The starting design is a 63-residue, four-helix minibinder that sits against helices from two separate stretches of its target, a bacterial DNA-binding transcriptional regulator of the ArsR family.

Target: MTDPLSAAAEPNRRRLLQLLASGPQSVTELAGQFPVTRSAISQHLLVLAEAGLVAAEKSGRQRFYRVVPDGLRRLQAEIDRFWTAELDLLVADADELHRAGAHPPPGDPDSHDPDSHDPHSQE

Starting design: MSMEEKFREMIEIVRRSPEAARRLVRRLKREGGEGLEIIEILVDLFGDSPEARELVELLARYL

This is the structural model for those sequences.
Amino acid sequence: MTDPLSAAAEPNRRRLLQLLASGPQSVTELAGQFPVTRSAISQHLLVLAEAGLVAAEKSGRQRFYRVVPDGLRRLQAEIDRFWTAELDLLVADADELHRAGAHPPPGDPDSHDPDSHDPHSQE
Amino acid sequence: MSMEEKFREMIEIVRRSPEAARRLVRRLKREGGEGLEIIEILVDLFGDSPEARELVELLARYL
């Protein structure tokens, strides 16, 4: 199954999702809103459908696409997980760097900037 | 913790620790660009969050 994050990483596919948020649209209607071929738009919609973010349905002789609400919820959950992990790493980096600044390596005189550095101004 | 609160905490760290910010940006660049695209996905599809926009602006200094 195609990963929702990978599917939404491409700017045209994000724009397609934005346009479809207002309701279902045909491939022809969607393609008319882009400076690329109808075939390119159809391929983008297929990628989004394989990721579970949109679904196709027939209405007469036309194919319409709509957003799949569960797909958007899964995408949002993946974004949440990504930023939770990044926050944890950022906190760990900041803690490590704070400890390193409190106990700098003694043999590195070029790391000092005595004119502009005040070790107490950052507390 | 909400996404808004996570971004607020990240902003605080990025402002006080330029090296932690550089490490974050390096990680976001490394994985085939998906890390950078996740910011764009959030802003384009889920964001009218001032915190997300502020974080993007702060990190842009390191790109």

All structures and binding effects described here are computed predictions, not experimental measurements.

Binder F7, M10, L28, I38 and I39 gather around target W83, while binder M10, I13 and L24 cover target L90. On binder helix 2, R23 and R27 form salt bridges with the target's acidic E86, D93 and E96. Helix 3 reaches the target's N-terminal region, where binder E40 and D44 pair with target R14, and binder I41 and L45 lie against it. In the following loop, F46 rests on target L75, Q76 and I79.

## Step 1: F7I/E19K/L45H

Against the starting design, the F7I/E19K/L45H variant loses heavily on predicted affinity. Binder I7 gives up the phenylalanine's contact with target W83. H45 leaves target R14 and L17 and only grazes I79, while K19 keeps the contact with target L97. Losing hydrophobic packing at two sites is the likely cost.

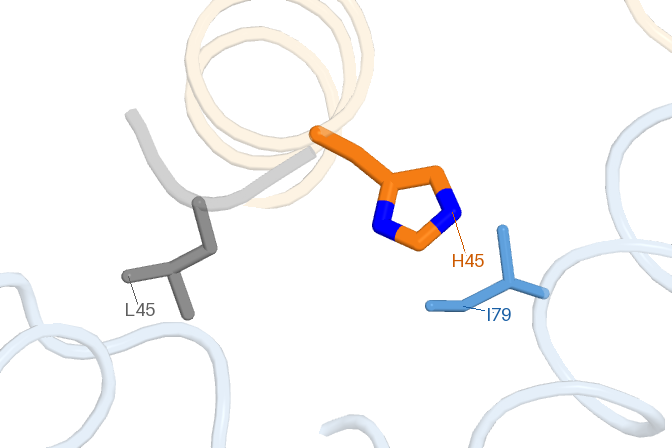
L45H near target I79, with the old binder laid onto the new pose; the old side chain is gray, the new one orange and target residues blue. Only one of the repeated predictions is pictured each time, with dashes for its possible hydrogen bonds; the text counts only contacts that most of the models share.

## Step 2: E34P/F46I

What is modeled here is E34P/F46I, and it appears to leave binding about the same. P34 removes a negative charge near target D3 and meets F82, but I46 lets go of target L75, Q76 and I79. A gain may be offsetting a loss. Neither mutation is kept.

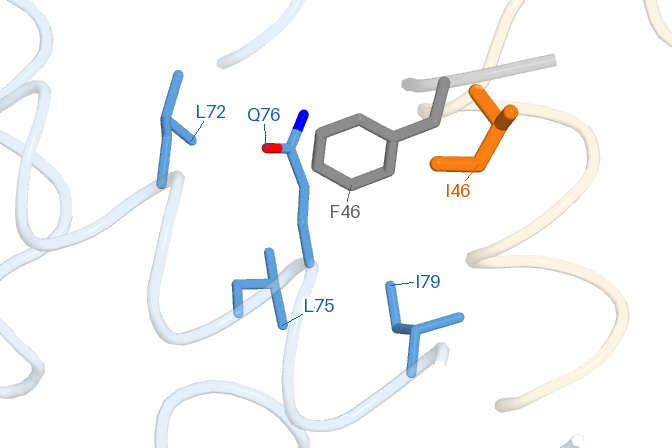
F46I with target L72, L75, Q76 and I79.

## Step 3: L24K/I38V/E40D

L24K/I38V/E40D is predicted to be unfavorable for binding. Binder K24 stays against target L90 and adds a salt bridge and a backbone hydrogen bond with E86. On helix 3, however, V38 no longer reaches target L5, and D40 loses the salt bridge to target R14. The new polar contacts may not repay shortening two side chains and putting a charge in place of leucine.

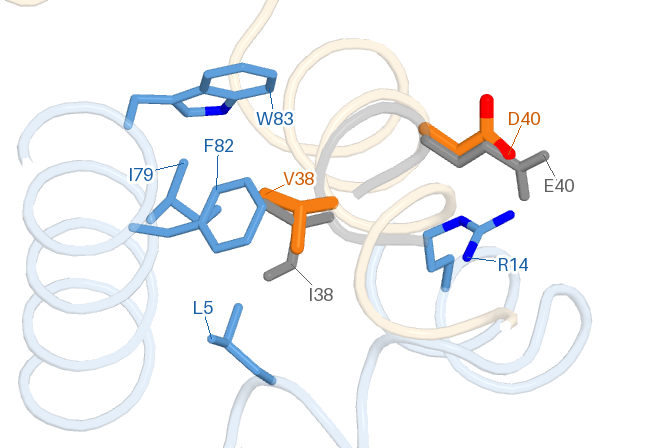
I38V and E40D with target L5, R14, I79, F82 and W83.

## Step 4: R27E/F46D

The computed consequence of R27E/F46D is weakened binding. Reversing the charge at binder position 27 removes the salt bridges to target E86 and D93, and D46 has no lasting hold on the patch that phenylalanine covered. Carboxylates probably suit neither site, one being acidic and the other largely nonpolar.

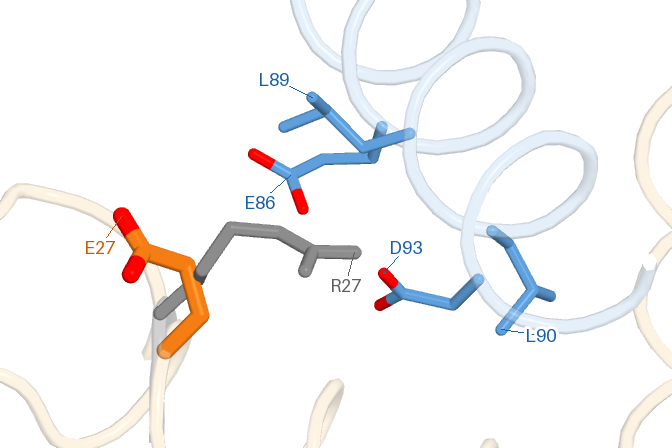
R27E with target E86, L89, L90 and D93.

## Step 5: V14L/R16K/L24I

Against the best design so far, still the starting one, V14L/R16K/L24I loses badly on predicted affinity. Originally, binder L24 lies against target E86 and L90, while V14 and R16 only brush the target. The variant cannot be placed reliably, so contacts do not explain why such conservative changes cost so much.

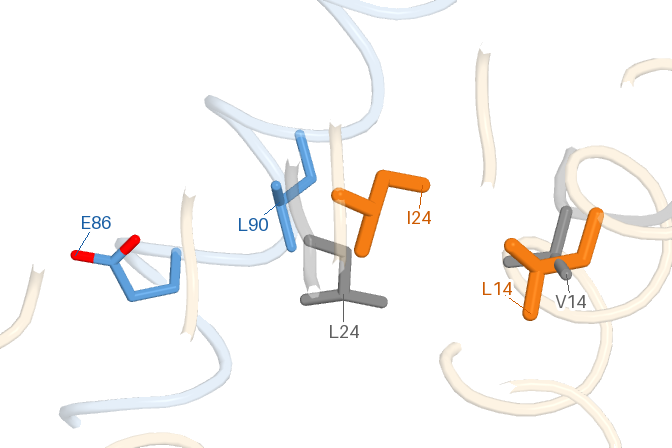
L24I and V14L with target E86 and L90.

## Step 6: R27P/E34D

When modeled, R27P/E34D appears to impair binding severely, and no dependable bound arrangement emerges. Proline cannot replace binder R27's salt bridges to target E86 and D93, and, lacking a backbone NH, it may distort helix 2. D34 retains the negative charge that originally sits near target D3.

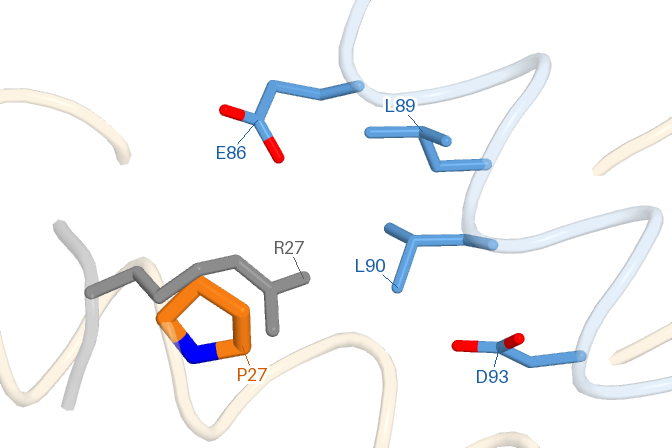
R27P with target E86, L89, L90 and D93.

## Step 7: L24H/F46L

L24H/F46L is unfavorable for predicted binding. Binder H24 keeps the leucine's contacts and hydrogen-bonds to target E86, but binder R27 loses its salt bridge to that same residue. L46 merely skims target Q76. The variant seems to trade one polar interaction for another while giving up the aromatic ring's coverage.

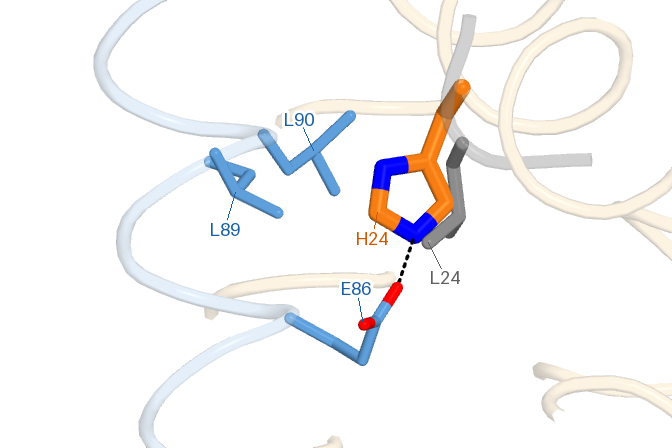
L24H with target E86, L89 and L90.

## Step 8: E9P/E37D/I41K

The expected consequence of E9P/E37D/I41K is greatly weakened binding. Binder I41 spans target A8, A9, R14 and I79, whereas K41 keeps only A9. D37 loses its hold on target A9, and binder E40 its salt bridge. Lysine probably fits this mostly nonpolar site poorly, and P9 may strain helix 1 even though it still meets target L87.

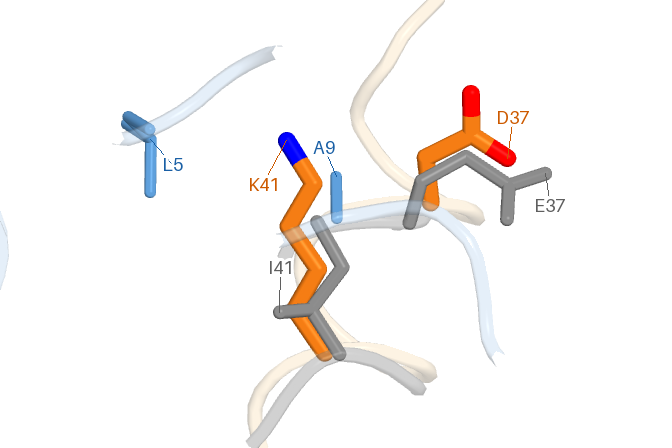
I41K and E37D with target L5 and A9, the old binder laid onto the new pose.

## Step 9: F7M/V14F/L45H

Against the best design so far, F7M/V14F/L45H falls far behind on predicted affinity. Its placement is too uncertain to read new contacts. As in step 1, it replaces both binder F7, which sits on target W83, and binder L45, which sits on target R14 and L17. That suggests at least one of the two matters, although the bulky F14 could also contribute.

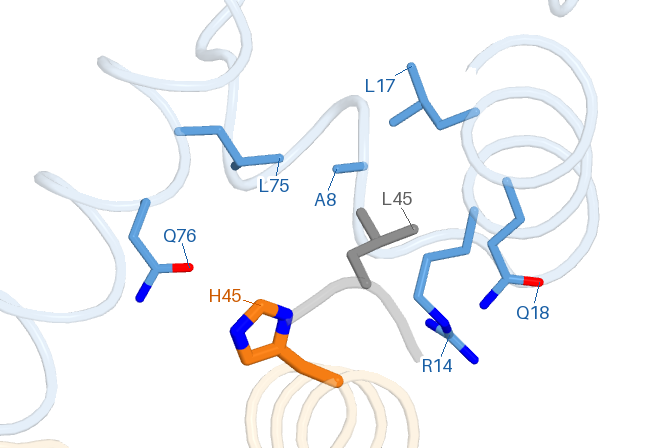
L45H with target A8, R14, L17, Q18, L75 and Q76.

## Step 10: I13M/R27K/I38R

Modeled next is I13M/R27K/I38R, which appears to impair binding sharply and leaves the binder without a well-defined position. Binder I38 normally nestles among target L5, I79, F82 and W83, where a charge should be costly to bury. The changes at binder I13, beside target L90 and V91, and at the salt-bridging R27 may add to the loss.

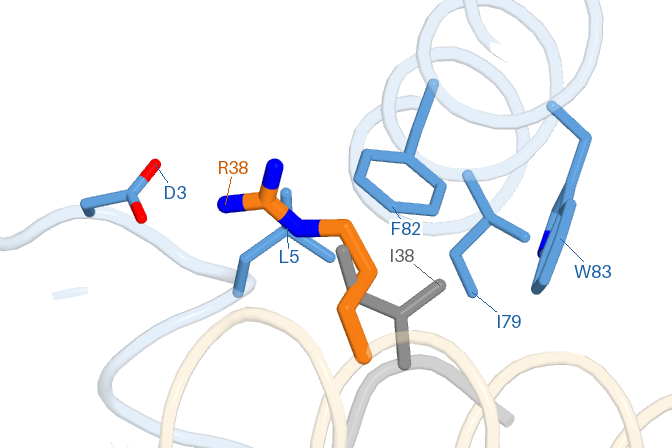
I38R with target D3, L5, I79, F82 and W83, the variant laid onto the earlier design's pose.

## Step 11: R23T/L55I

R23T/L55I is roughly neutral for predicted binding and is not carried forward. Binder T23 loses the arginine's salt bridges to target D93 and E96, and I55 drops a marginal contact with target W83. Those bridges may be worth little, as is common where water competes for charged groups.

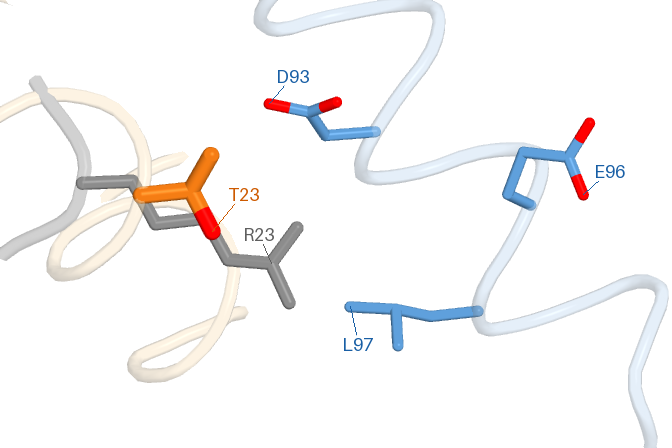
R23T with target D93, E96 and L97.

## Step 12: E34M/E40R

The predicted consequence of E34M/E40R is strengthened binding, and this becomes the best design so far. Binder M34 replaces a like charge near target D3 with nonpolar packing against target L5. R40 gives up the salt bridge to target R14 and hardly contacts it. The contacts point to position 34 as the source of the gain, but neither mutation is tested alone.

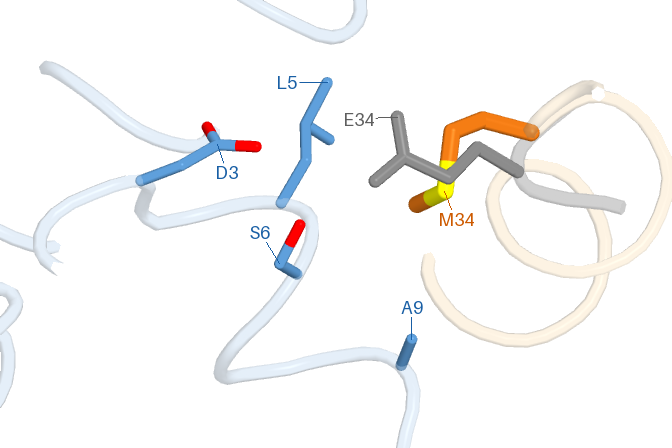
E34M with target D3, L5, S6 and A9.

## Step 13: K6V/V14M/E19D

Against the best design so far, K6V/V14M/E19D wins on predicted affinity, and all three mutations are carried forward with E34M/E40R. Binder position 6 loses a salt bridge to target D80 and a hydrogen bond to T84, but as valine it keeps L87 and gains W83. M14 still only grazes target L90, and D19 stays on L97. Elsewhere, binder A20 gains target D93 and A94, and binder L59 reaches W83. Fuller nonpolar enclosure of the tryptophan is a plausible explanation.

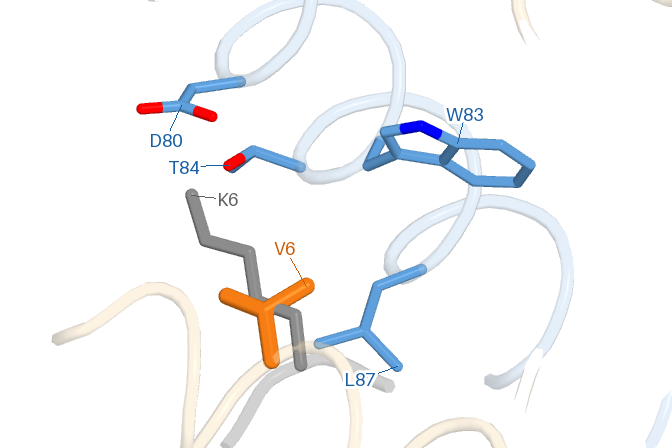
K6V with target D80, W83, T84 and L87.

## Step 14: R40W/I41F

What is modeled here is R40W/I41F, and it appears to impair binding greatly. Both aromatics add contacts, W40 with target R14 and F41 with target L5 and A9. Yet binder L28 loses target W83, I38 loses target I79, and D44 loses its backbone hydrogen bond with target Q18. The extra bulk may lever neighboring residues out of place.

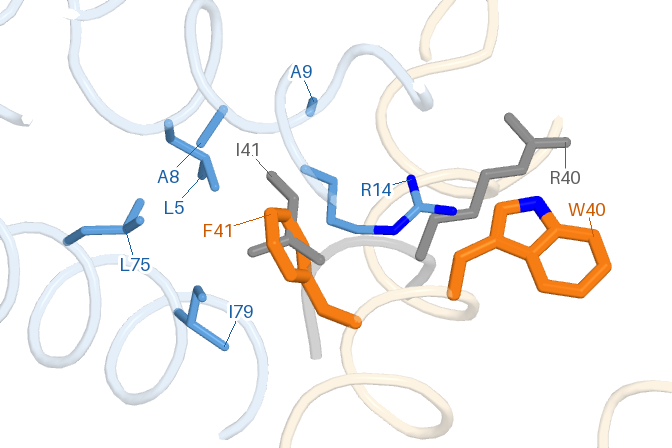
I41F and R40W with target L5, A8, A9, R14, L75 and I79.

## Step 15: A20L/V43L/F46Y

A20L/V43L/F46Y is computed to be strongly unfavorable for binding. Binder Y46 exchanges nonpolar packing for hydrogen bonds to target Q76 and D80. L20 reaches target L97, which binder D19 loses, and binder I13 parts from target V91. Position 43 stays off the interface. Crowding at 20 and lost packing at 46 are both possible causes.

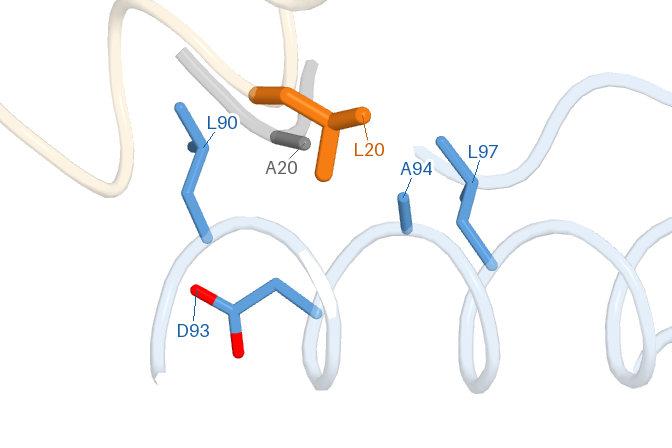
A20L with target L90, D93, A94 and L97.

## Step 16: M10V/A20W

The modeled consequence of M10V/A20W is much weaker binding. Binder M10 spans target W83, E86, L87 and L90, but the shorter valine reaches only L87. W20 meets target L90 instead of D93 and A94, and binder D19 and R23 lose contacts nearby. The pair probably leaves a gap at the center while crowding helix 2.

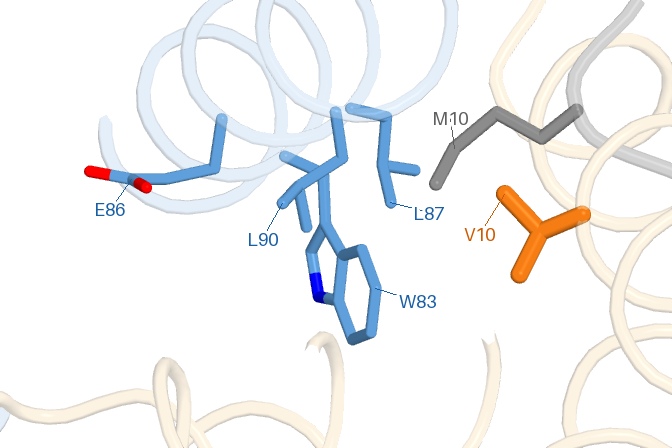
M10V with target W83, E86, L87 and L90.

## Step 17: A20L/I41L/L42P

Against the best design so far, A20L/I41L/L42P loses by a wide margin on predicted affinity. Binder L41 keeps the isoleucine's contacts and adds target A9. P42 meets target I79 instead of W83 and may bend helix 3. L20 again gains target L97 as binder D19 and I13 lose contacts, echoing step 15 and suggesting that position 20 has little spare room.

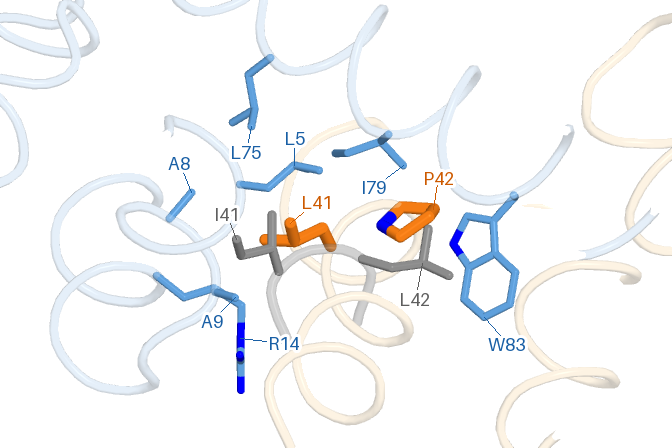
I41L and L42P with target L5, A8, A9, R14, L75, I79 and W83.

## Step 18: E9L/D19E/R40E

In the model, E9L/D19E/R40E appears to leave binding essentially unaffected, and it is not kept. Binder L9 and E19 retain the contacts with target L87 and L97, respectively. E40 restores the salt bridge to target R14, while binder L28 loses target W83. Together with step 12, this suggests that the bridge is dispensable.

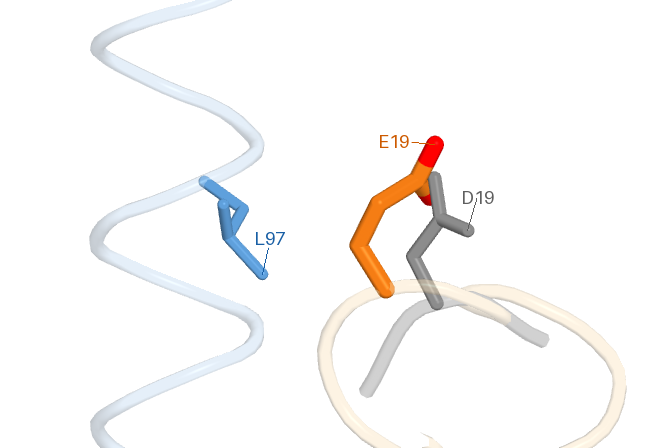
D19E with target L97.

## Step 19: F7L/I38Y

F7L/I38Y is predicted to be highly unfavorable for binding. Binder L7 still meets target W83, though without an aromatic ring. Y38 keeps target L5, I79 and F82 but loses W83, as does binder L59. The enclosure around the tryptophan seems to loosen, perhaps because tyrosine is too large for its site.

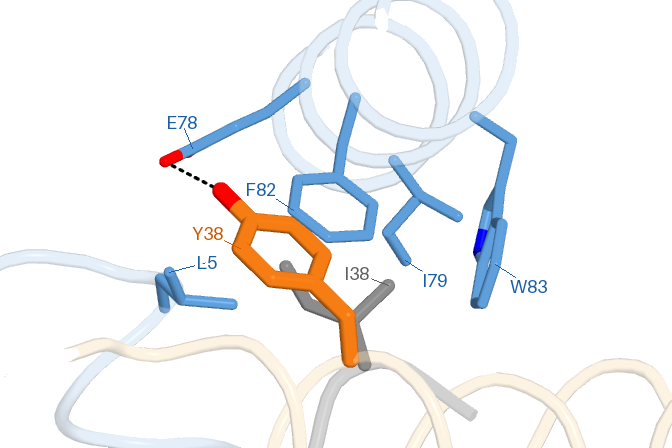
I38Y with target L5, E78, I79, F82 and W83.

## The final design and what the target wants

The best design overall comes from step 13 and carries K6V/V14M/E19D/E34M/E40R. It is predicted to bind far better than the start, with a confidently modeled interface.

Final design: MSMEEVFREMIEIMRRSPDAARRLVRRLKREGGMGLEIIRILVDLFGDSPEARELVELLARYL

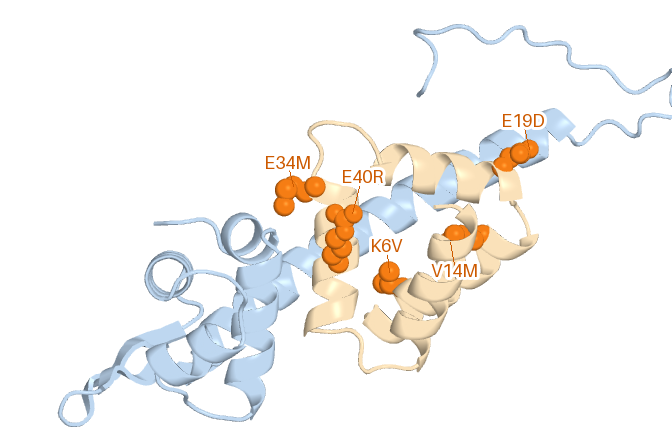
The whole final complex, with the target pale blue, the binder pale orange and side chains that differ from the start as orange spheres.

The predictions favor a close-fitting hydrophobic enclosure of target W83, supplied here by binder V6, F7, M10, L28, I38, I39, L42, L55 and L59. Because mutations come in groups, preferences at single positions are inferences. They point to phenylalanine at binder position 7, a long, flexible nonpolar side chain at 10, and medium aliphatic ones at 38 and 41. Methionine at 34 appears to suit target L5 and avoids repelling D3. Leucines at binder positions 24 and 45 and phenylalanine at 46 are worth keeping, although isoleucine at 46 is tolerated alongside E34P.

Facing the target's acidic stretch, the predictions favor a small residue at binder position 20 and arginine at 27, paired with target E86 and D93. Salt bridges from binder positions 6, 23 and 40 look optional. The predictions argue against prolines at binder positions 9, 27 and 42, charges at 38, 41 and 46, and extra bulk at 20, 38 and 41, even when a larger side chain makes new contacts of its own.